# A minibinder at the proline-bearing loops of GreA

A proline in a surface loop is the landmark of this site on GreA, a bacterial transcription elongation factor. The starting design, a helical minibinder of 64 residues, meets it from two helices and a tail. All structures and effects described here come from computation and not from experiment.

Target sequence: MADPKKFYLTKKGLEDLKKEYETLKGLRSAKIKGESPKLWESEDLNPEYLSFQEDLEFLETRLAELENVLDNFSLIEKPSKDKLGVVDLGATVTVQVDGAKDEFVVVGTLEANPALGKISDESPVGHALLGSKVGDEIIVSSPVKTIYKIKKIKYG

Starting binder: PSPAIRELMAALEELERTQGGPREADRIVRRIQRYLRETPNASAEDRREARRMLRKLAPYLWVQ

Co-folded model of the target and the binder:
Amino acid sequence: MADPKKFYLTKKGLEDLKKEYETLKGLRSAKIKGESPKLWESEDLNPEYLSFQEDLEFLETRLAELENVLDNFSLIEKPSKDKLGVVDLGATVTVQVDGAKDEFVVVGTLEANPALGKISDESPVGHALLGSKVGDEIIVSSPVKTIYKIKKIKYG
Amino acid sequence: PSPAIRELMAALEELERTQGGPREADRIVRRIQRYLRETPNASAEDRREARRMLRKLAPYLWVQ
Repeated sequence: MADPKKFYLTKKGLEDLKKEYETLKGLRSAKIKGESPKLWESEDLNPEYLSFQEDLEFLETRLAELENVLDNFSLIEKPSKDKLGVVDLGATVTVQVDGAKDEFVVVGTLEANPALGKISDESPVGHALLGSKVGDEIIVSSPVKTIYKIKKIKYG
Repeated sequence: PSPAIRELMAALEELERTQGGPREADRIVRRIQRYLRETPNASAEDRREARRMLRKLAPYLWVQ
């Protein structure tokens, strides 16, 4: 059986998720105390009760997701000085691809934003970059075969 | 670019603007791959753009 999934987060990402978790716990508590309809005496399903149930289900689902992340995360930290030459989570990697340069920051999936250059370590490109060094060529086959040359690695 | 390529370019731009996820990205990838299969006579420019879009989509294809 595979190991439980770990969620890699920056310190800021973890702090943001903890803040969201506490906010949503407060909202759940407020909904149960202040907005719970007293509908046990009614046989009719009304829109207010259905909307309340949908809101509560959404909230409980999100809370469960956050609890899973908060119970199974690992912080992305700057590697030791002797490992700064190898691509790992948190690296900013400059590559050459099709005669041009591009730049990626390798992050955990929860912080991925490819439009801003933050790529998941679980994406085809991010996964292939892990463990590479300046001068390496890596091949990403999906969705189209692409050869990347690693030109620069930096952290922080 | 052809109307088909312009349509695909617009879909990719929308994905970026809305910060879409891997499901949306995969749909666009499939549309581009179909275009390449079904349009063997596409101009060199259109084929290059299609491949460029596929390369840009790779970072979006993470596994949940």

The proline is the target's P143, and its neighbours at the site include the acidic D98, the nonpolar I119 and V125, and a loop carrying E122 and S123. Each round makes one or more replacements in the parent, the best design so far, and is compared with it. Replaced residues always belong to the binder, and their contacts to the target.

## The third helix and the tail

Round 1 combines E to K at position 16, L to F at position 54, R to F at position 55 and A to M at position 58. In the parent, E16 rests on A115, L54 covers P143 and V144, R55 forms a salt bridge with D98, and A58 grazes V125 and P143. For this set, predicted binding is much lower. No reliable placement emerges for the variant. Added bulk along the third helix and the missing positive charge are both plausible causes.

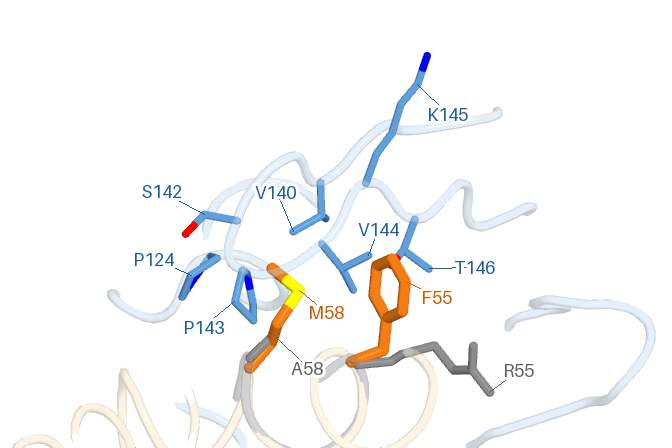
R to F at position 55 and A to M at position 58, laid onto the parent's pose near P143, V144 and T146, with old side chains gray, new ones orange and target residues blue. Here and below, any dashes link polar atoms that lie close in one sampled model; the discussion ignores those that don't recur across predictions.

Round 2 replaces W with P at position 62, where the tryptophan spreads across T109, A112, P114, S120, E122 and S123. Applied to the parent, this replacement is predicted to disfavor binding strongly. The complex loses its defined arrangement, which suggests that the starting design depends on the broad indole ring to hold its tail.

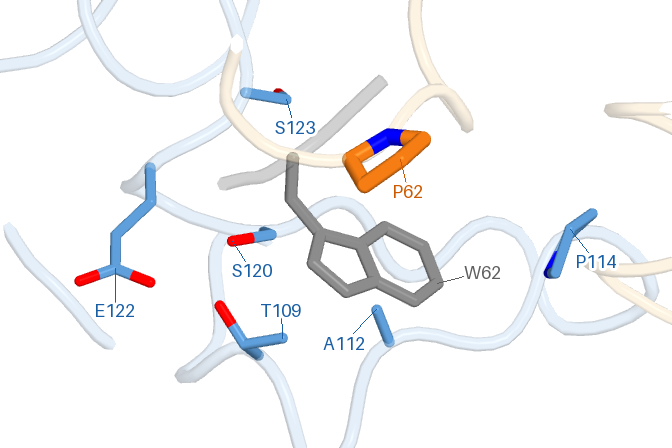
W to P at position 62, beside T109, P114, S120 and E122.

Round 3 tries A to V at position 58, where the methyl group lightly touches V125, S142 and P143. With valine, modelled binding weakens sharply, and no dependable pose is found. Valine branches close to the backbone, so it probably crowds this close approach to the target, and it also suits a helix less well than alanine.

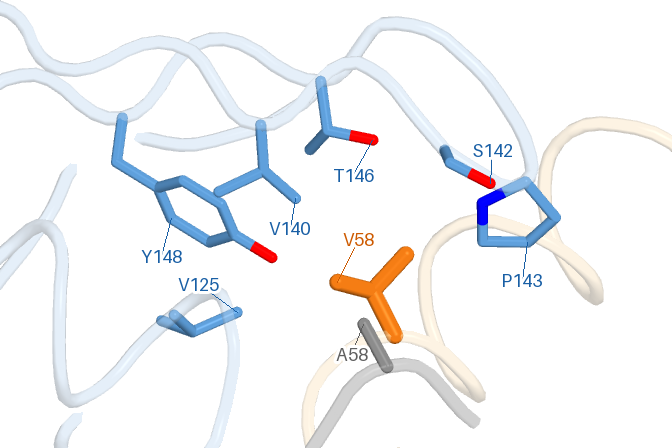
A to V at position 58, among V125, V140, S142 and P143.

Round 4 brings A to R at position 10, Q to E at position 33, R to K at position 55 and P to L at position 59. A10 has no lasting contact, Q33 brushes P143, R55 pairs with D98, and P59 lies against P114, I119 and V125. By the model's reckoning, the variant is a far weaker binder than the parent. Its position on the target is uncertain, and no single replacement can be blamed.

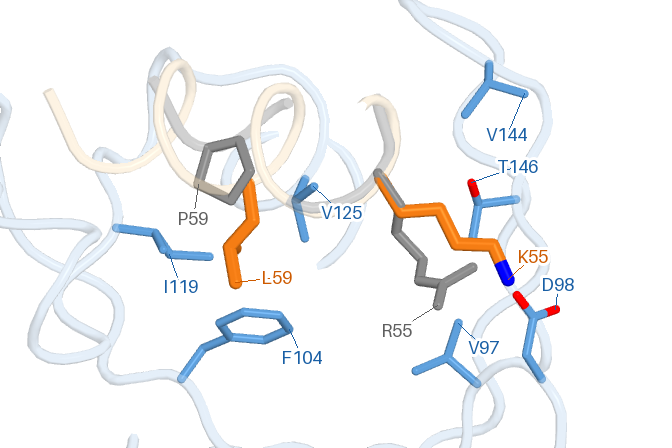
R to K at position 55 and P to L at position 59, laid onto the parent's pose near D98, F104, I119 and V125.

Round 5 changes L to V at position 61, a tail residue that leans on P124 and P143. Against the parent, the variant loses heavily on predicted affinity and has no settled pose. The shorter side chain may fail to reach both prolines. The starting design therefore remains the parent.

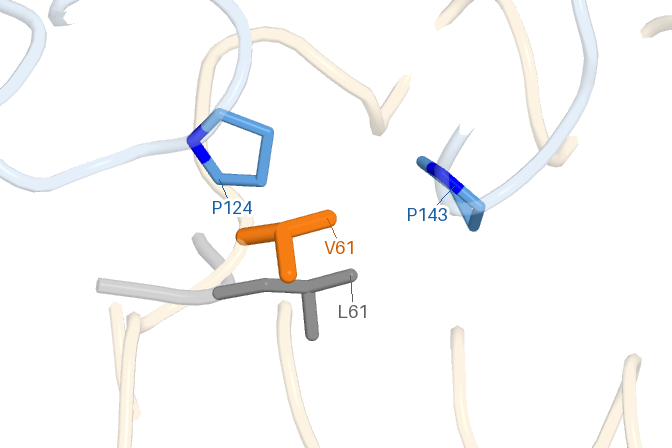
L to V at position 61, with P124 and P143.

## The nonpolar patch and the P143 loop

Round 6 joins V to I at position 29, A to P at position 42, P to L at position 59 and W to P at position 62. V29 sits on P143, A42 has no stable target contact, P59 meets P114, I119 and V125, and W62 covers the surface from T109 to S123. The expectation is that this combination strengthens binding, and all four replacements pass into the new parent.

I29 stays on P143, P42 still makes no steady contact, and L59 extends the nonpolar contact to F104. P62 only skims E122, S123 and P124. Elsewhere, R51 gains a salt bridge with D98, R55 reaches Y148 and A58 settles on P143, while Y60 loses its hydrogen bond to the A115 backbone and L61 eases away from P143. A firmer seat for the third helix may make the tryptophan dispensable, though no one replacement can take the credit. Both L59 and P62 appeared in earlier losing variants, so their value seems to depend on context.

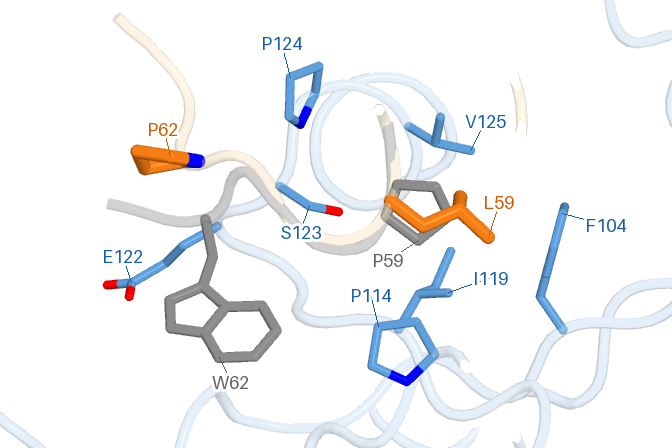
P to L at position 59 and W to P at position 62, with F104, I119, V125 and E122.

Round 7 replaces I with M at position 29, in the second helix opposite P143. For methionine, computed binding is lower. It still touches P143, but A58 loses its own contact with that ring. The longer side chain may hold the loop away from the third helix.

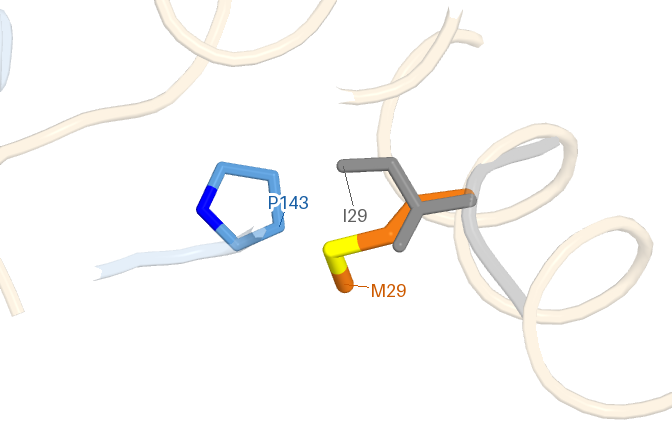
I to M at position 29, facing P143.

Round 8 combines I to V at position 29, R to Q at position 51, R to H at position 55 and V to A at position 63. I29 touches P143, both arginines pair with D98, R51 also hydrogen-bonds to the K145 backbone, and V63 lies along E122, S123 and H127. Applied to the parent, these replacements strongly disfavor binding in the model, which cannot place the binder reliably. Neither glutamine nor mostly neutral histidine supplies arginine's charge, so an unpartnered D98 is a likely contributor.

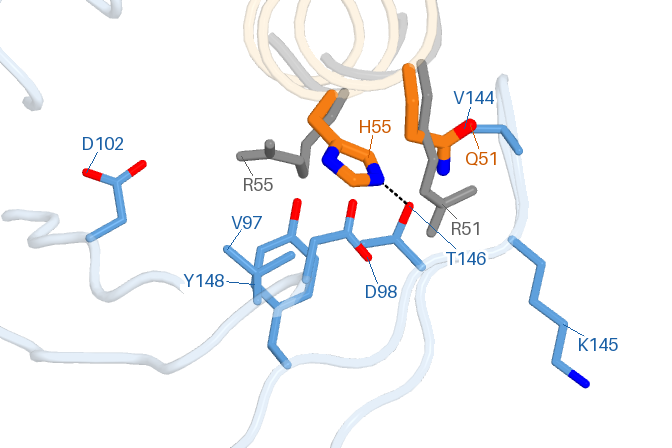
R to Q at position 51 and R to H at position 55, near D98, K145, T146 and Y148.

Round 9 tries I to F at position 29, again at the contact with P143. With phenylalanine, predicted binding weakens greatly and the pose becomes indeterminate. Aromatic rings often stack well on proline, but this result and that of methionine suggest room only for a compact side chain.

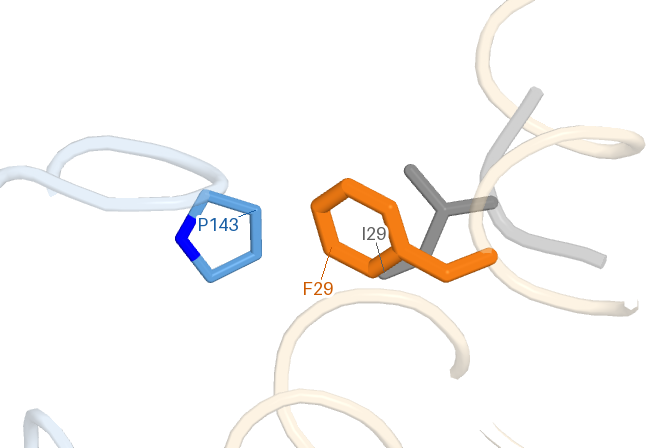
I to F at position 29, facing P143.

## The junction of helix and tail

Round 10 replaces L with P at position 61, where the leucine now only brushes E122, S123, P124 and P143. By the model's reckoning, the proline variant is a stronger binder than the parent, and it becomes the parent in turn. P61 rests on S120 and E122, and A58 gains a backbone-to-backbone hydrogen bond with V125. The binder gives up the contact of R55 with Y148 and those of V63 with E122, including a backbone hydrogen bond. Consecutive prolines probably stiffen the tail in a shape that lets the helix end sit closer.

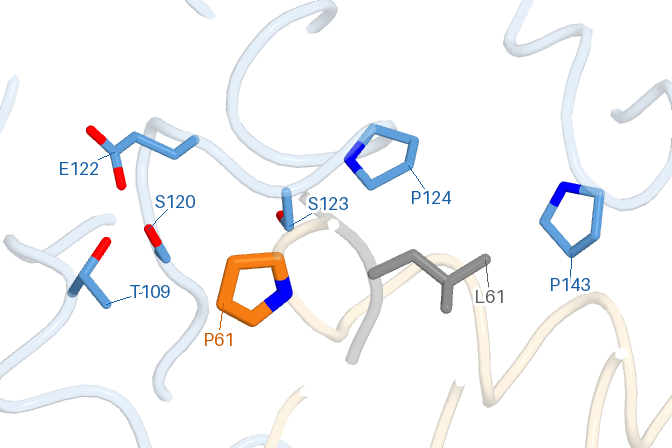
L to P at position 61, with S120, E122, P124 and P143.

Round 11 brings I to V at position 29, L to S at position 54, R to Q at position 55 and A to N at position 58. I29, L54 and A58 all touch P143, L54 also covers V144, and R55 pairs with D98. Against the parent, the variant loses on predicted affinity. New hydrogen bonds do form: S54 to the V144 backbone, Q55 to D98, N58 to the S142 backbone and Q33 to S142. However, the R55 salt bridge is gone, E16 leaves A115 and P61 leaves E122. Polar groups must shed water to make such bonds, which may leave too little gain to offset the lost charge pair and leucine surface.

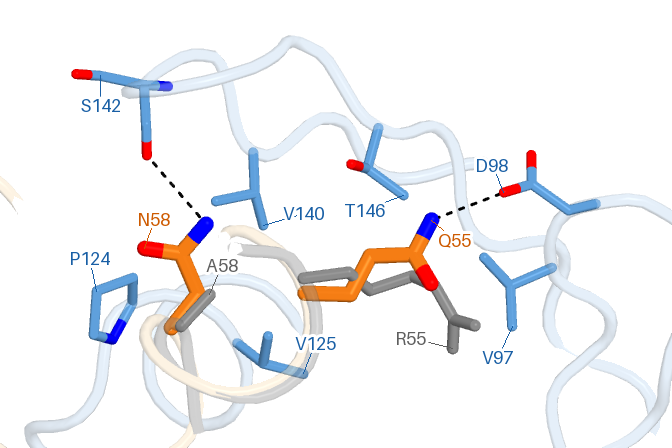
A to N at position 58 and R to Q at position 55, with D98, V125, V140 and S142.

Round 12 combines I to V at position 29, R to Q at position 55, L to I at position 59 and P to L at position 61. The outgoing residues touch, respectively, P143; D98 and T146; F104, I119 and V125; and S120 and E122. The expectation is that this set weakens binding greatly. Q55 hydrogen-bonds to D98 and T146, I59 adds P114, and L61 returns to P124 and P143. The backbone bond between A58 and V125 disappears, as does the contact of E16 with A115. Undoing the proline probably contributes, since that bond arrived with it.

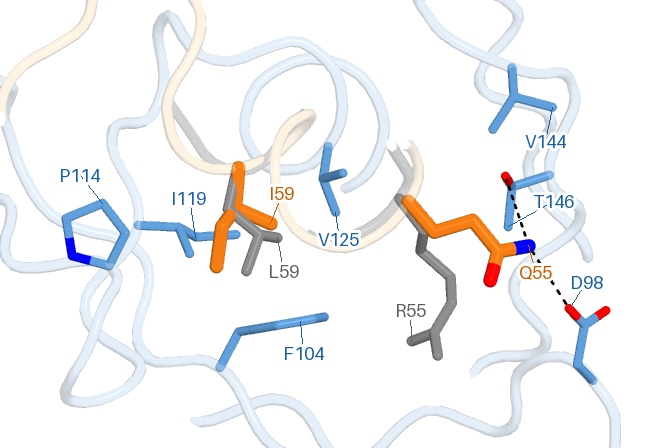
L to I at position 59 and R to Q at position 55, with D98, F104, I119 and V125.

Round 13 changes L to M at position 59, which lies against F104, I119 and V125. For this replacement, modelled binding is lower. Methionine keeps those partners and adds P114, so the contacts alone do not explain the loss. Its greater flexibility may make it costlier to hold in place.

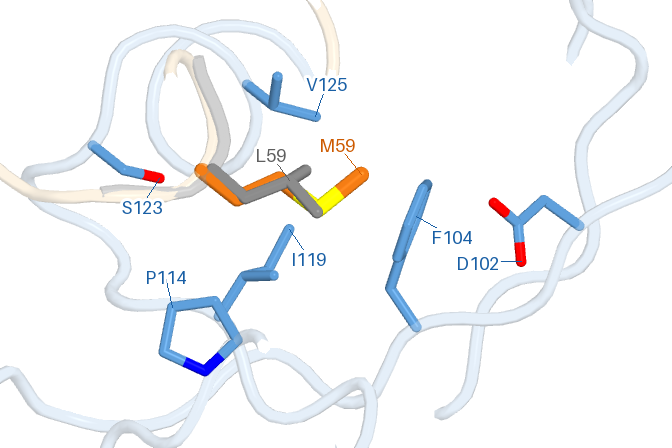
L to M at position 59, among F104, P114, I119 and V125.

Round 14 replaces P with F at position 61, next to S120 and E122. Applied to the parent, phenylalanine is predicted to disfavor binding markedly. Its ring merely grazes E122, S123 and P124, and the bond between A58 and V125 is again lost. Backbone shape appears to matter more here than nonpolar bulk.

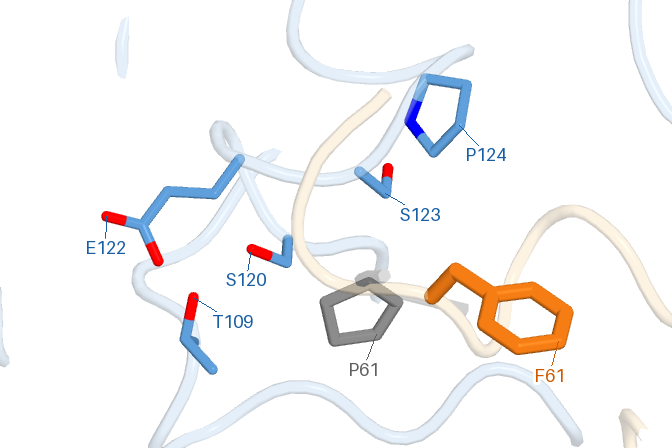
P to F at position 61, near S120, E122, S123 and P124.

## The end of the third helix

Round 15 makes R to S at position 55, A to V at position 58, L to F at position 59 and Y to V at position 60. R55 pairs with D98, A58 meets V125 and P143, L59 occupies the patch around I119, and Y60 rests on P114. With these replacements, computed binding weakens severely, and no credible pose remains. V58 was damaging by itself in round 3, although any of the others may add to the loss.

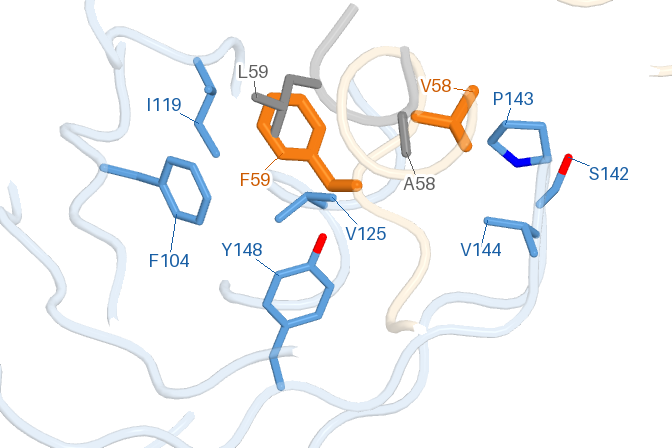
L to F at position 59 and A to V at position 58, laid onto the parent's pose near F104, I119, V125 and P143.

Round 16 combines E to V at position 16, R to L at position 55, L to V at position 59 and P to N at position 62. E16 touches A115, R55 pairs with D98, L59 meets F104, I119 and V125, and P62 skims E122 and S123. By the model's reckoning, the variant is a much weaker binder than the parent. L55 lies on V144 and T146 but cannot pair with D98, and R51 slips off V144. V59 keeps the patch and adds a backbone hydrogen bond to S123, while V16 and N62 make only glancing contact. The lost salt bridge and a looser tail are both possible causes.

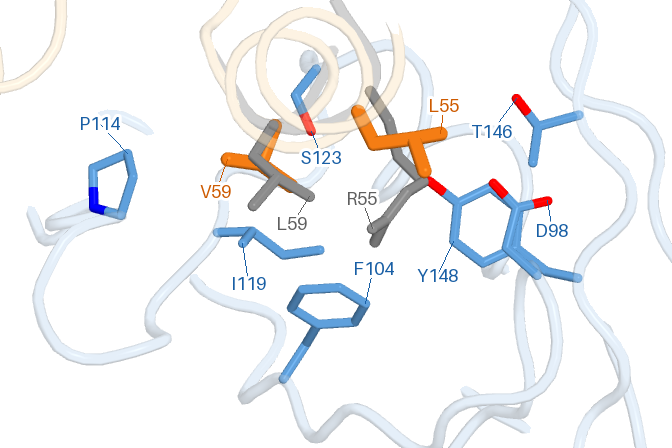
L to V at position 59 and R to L at position 55, with D98, F104, I119 and T146.

## What the site asks of a binder

The best design is that of round 10, which differs from the start by I29, P42, L59, P61 and P62. It is predicted to bind far better than the starting design, and its interface is modelled with confidence.

Final binder: PSPAIRELMAALEELERTQGGPREADRIIRRIQRYLRETPNPSAEDRREARRMLRKLALYPPVQ

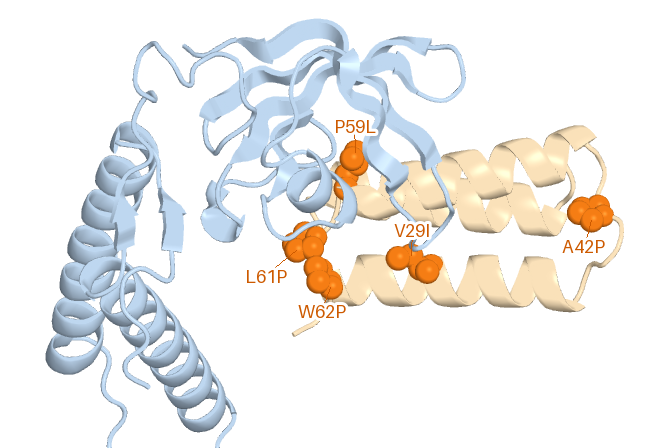
The final complex, with the target pale blue, the binder pale orange and side chains that differ from the start as orange spheres.

The predictions favor a binder carried by its third helix. Arginines at positions 51 and 55 pair with the target's D98, and every variant lacking R55 fares worse, though none tests that loss alone. The target's P143 is best met by compact nonpolar side chains: isoleucine at position 29, leucine at 54 and alanine at 58, whose backbone also bonds to V125. Leucine at position 59 suits the patch of F104, I119 and V125, and proline at 61 lays the tail against S120 and E122. At the edge, the binder's E16 and Y60 rest on A115 and P114.

The same predictions argue against methionine or phenylalanine at position 29, valine at 58, methionine at 59 and phenylalanine at 61. They give no support to trading charge pairs and nonpolar surface for neutral hydrogen bonds, and they favor giving up W62 only together with other changes like those of round 6.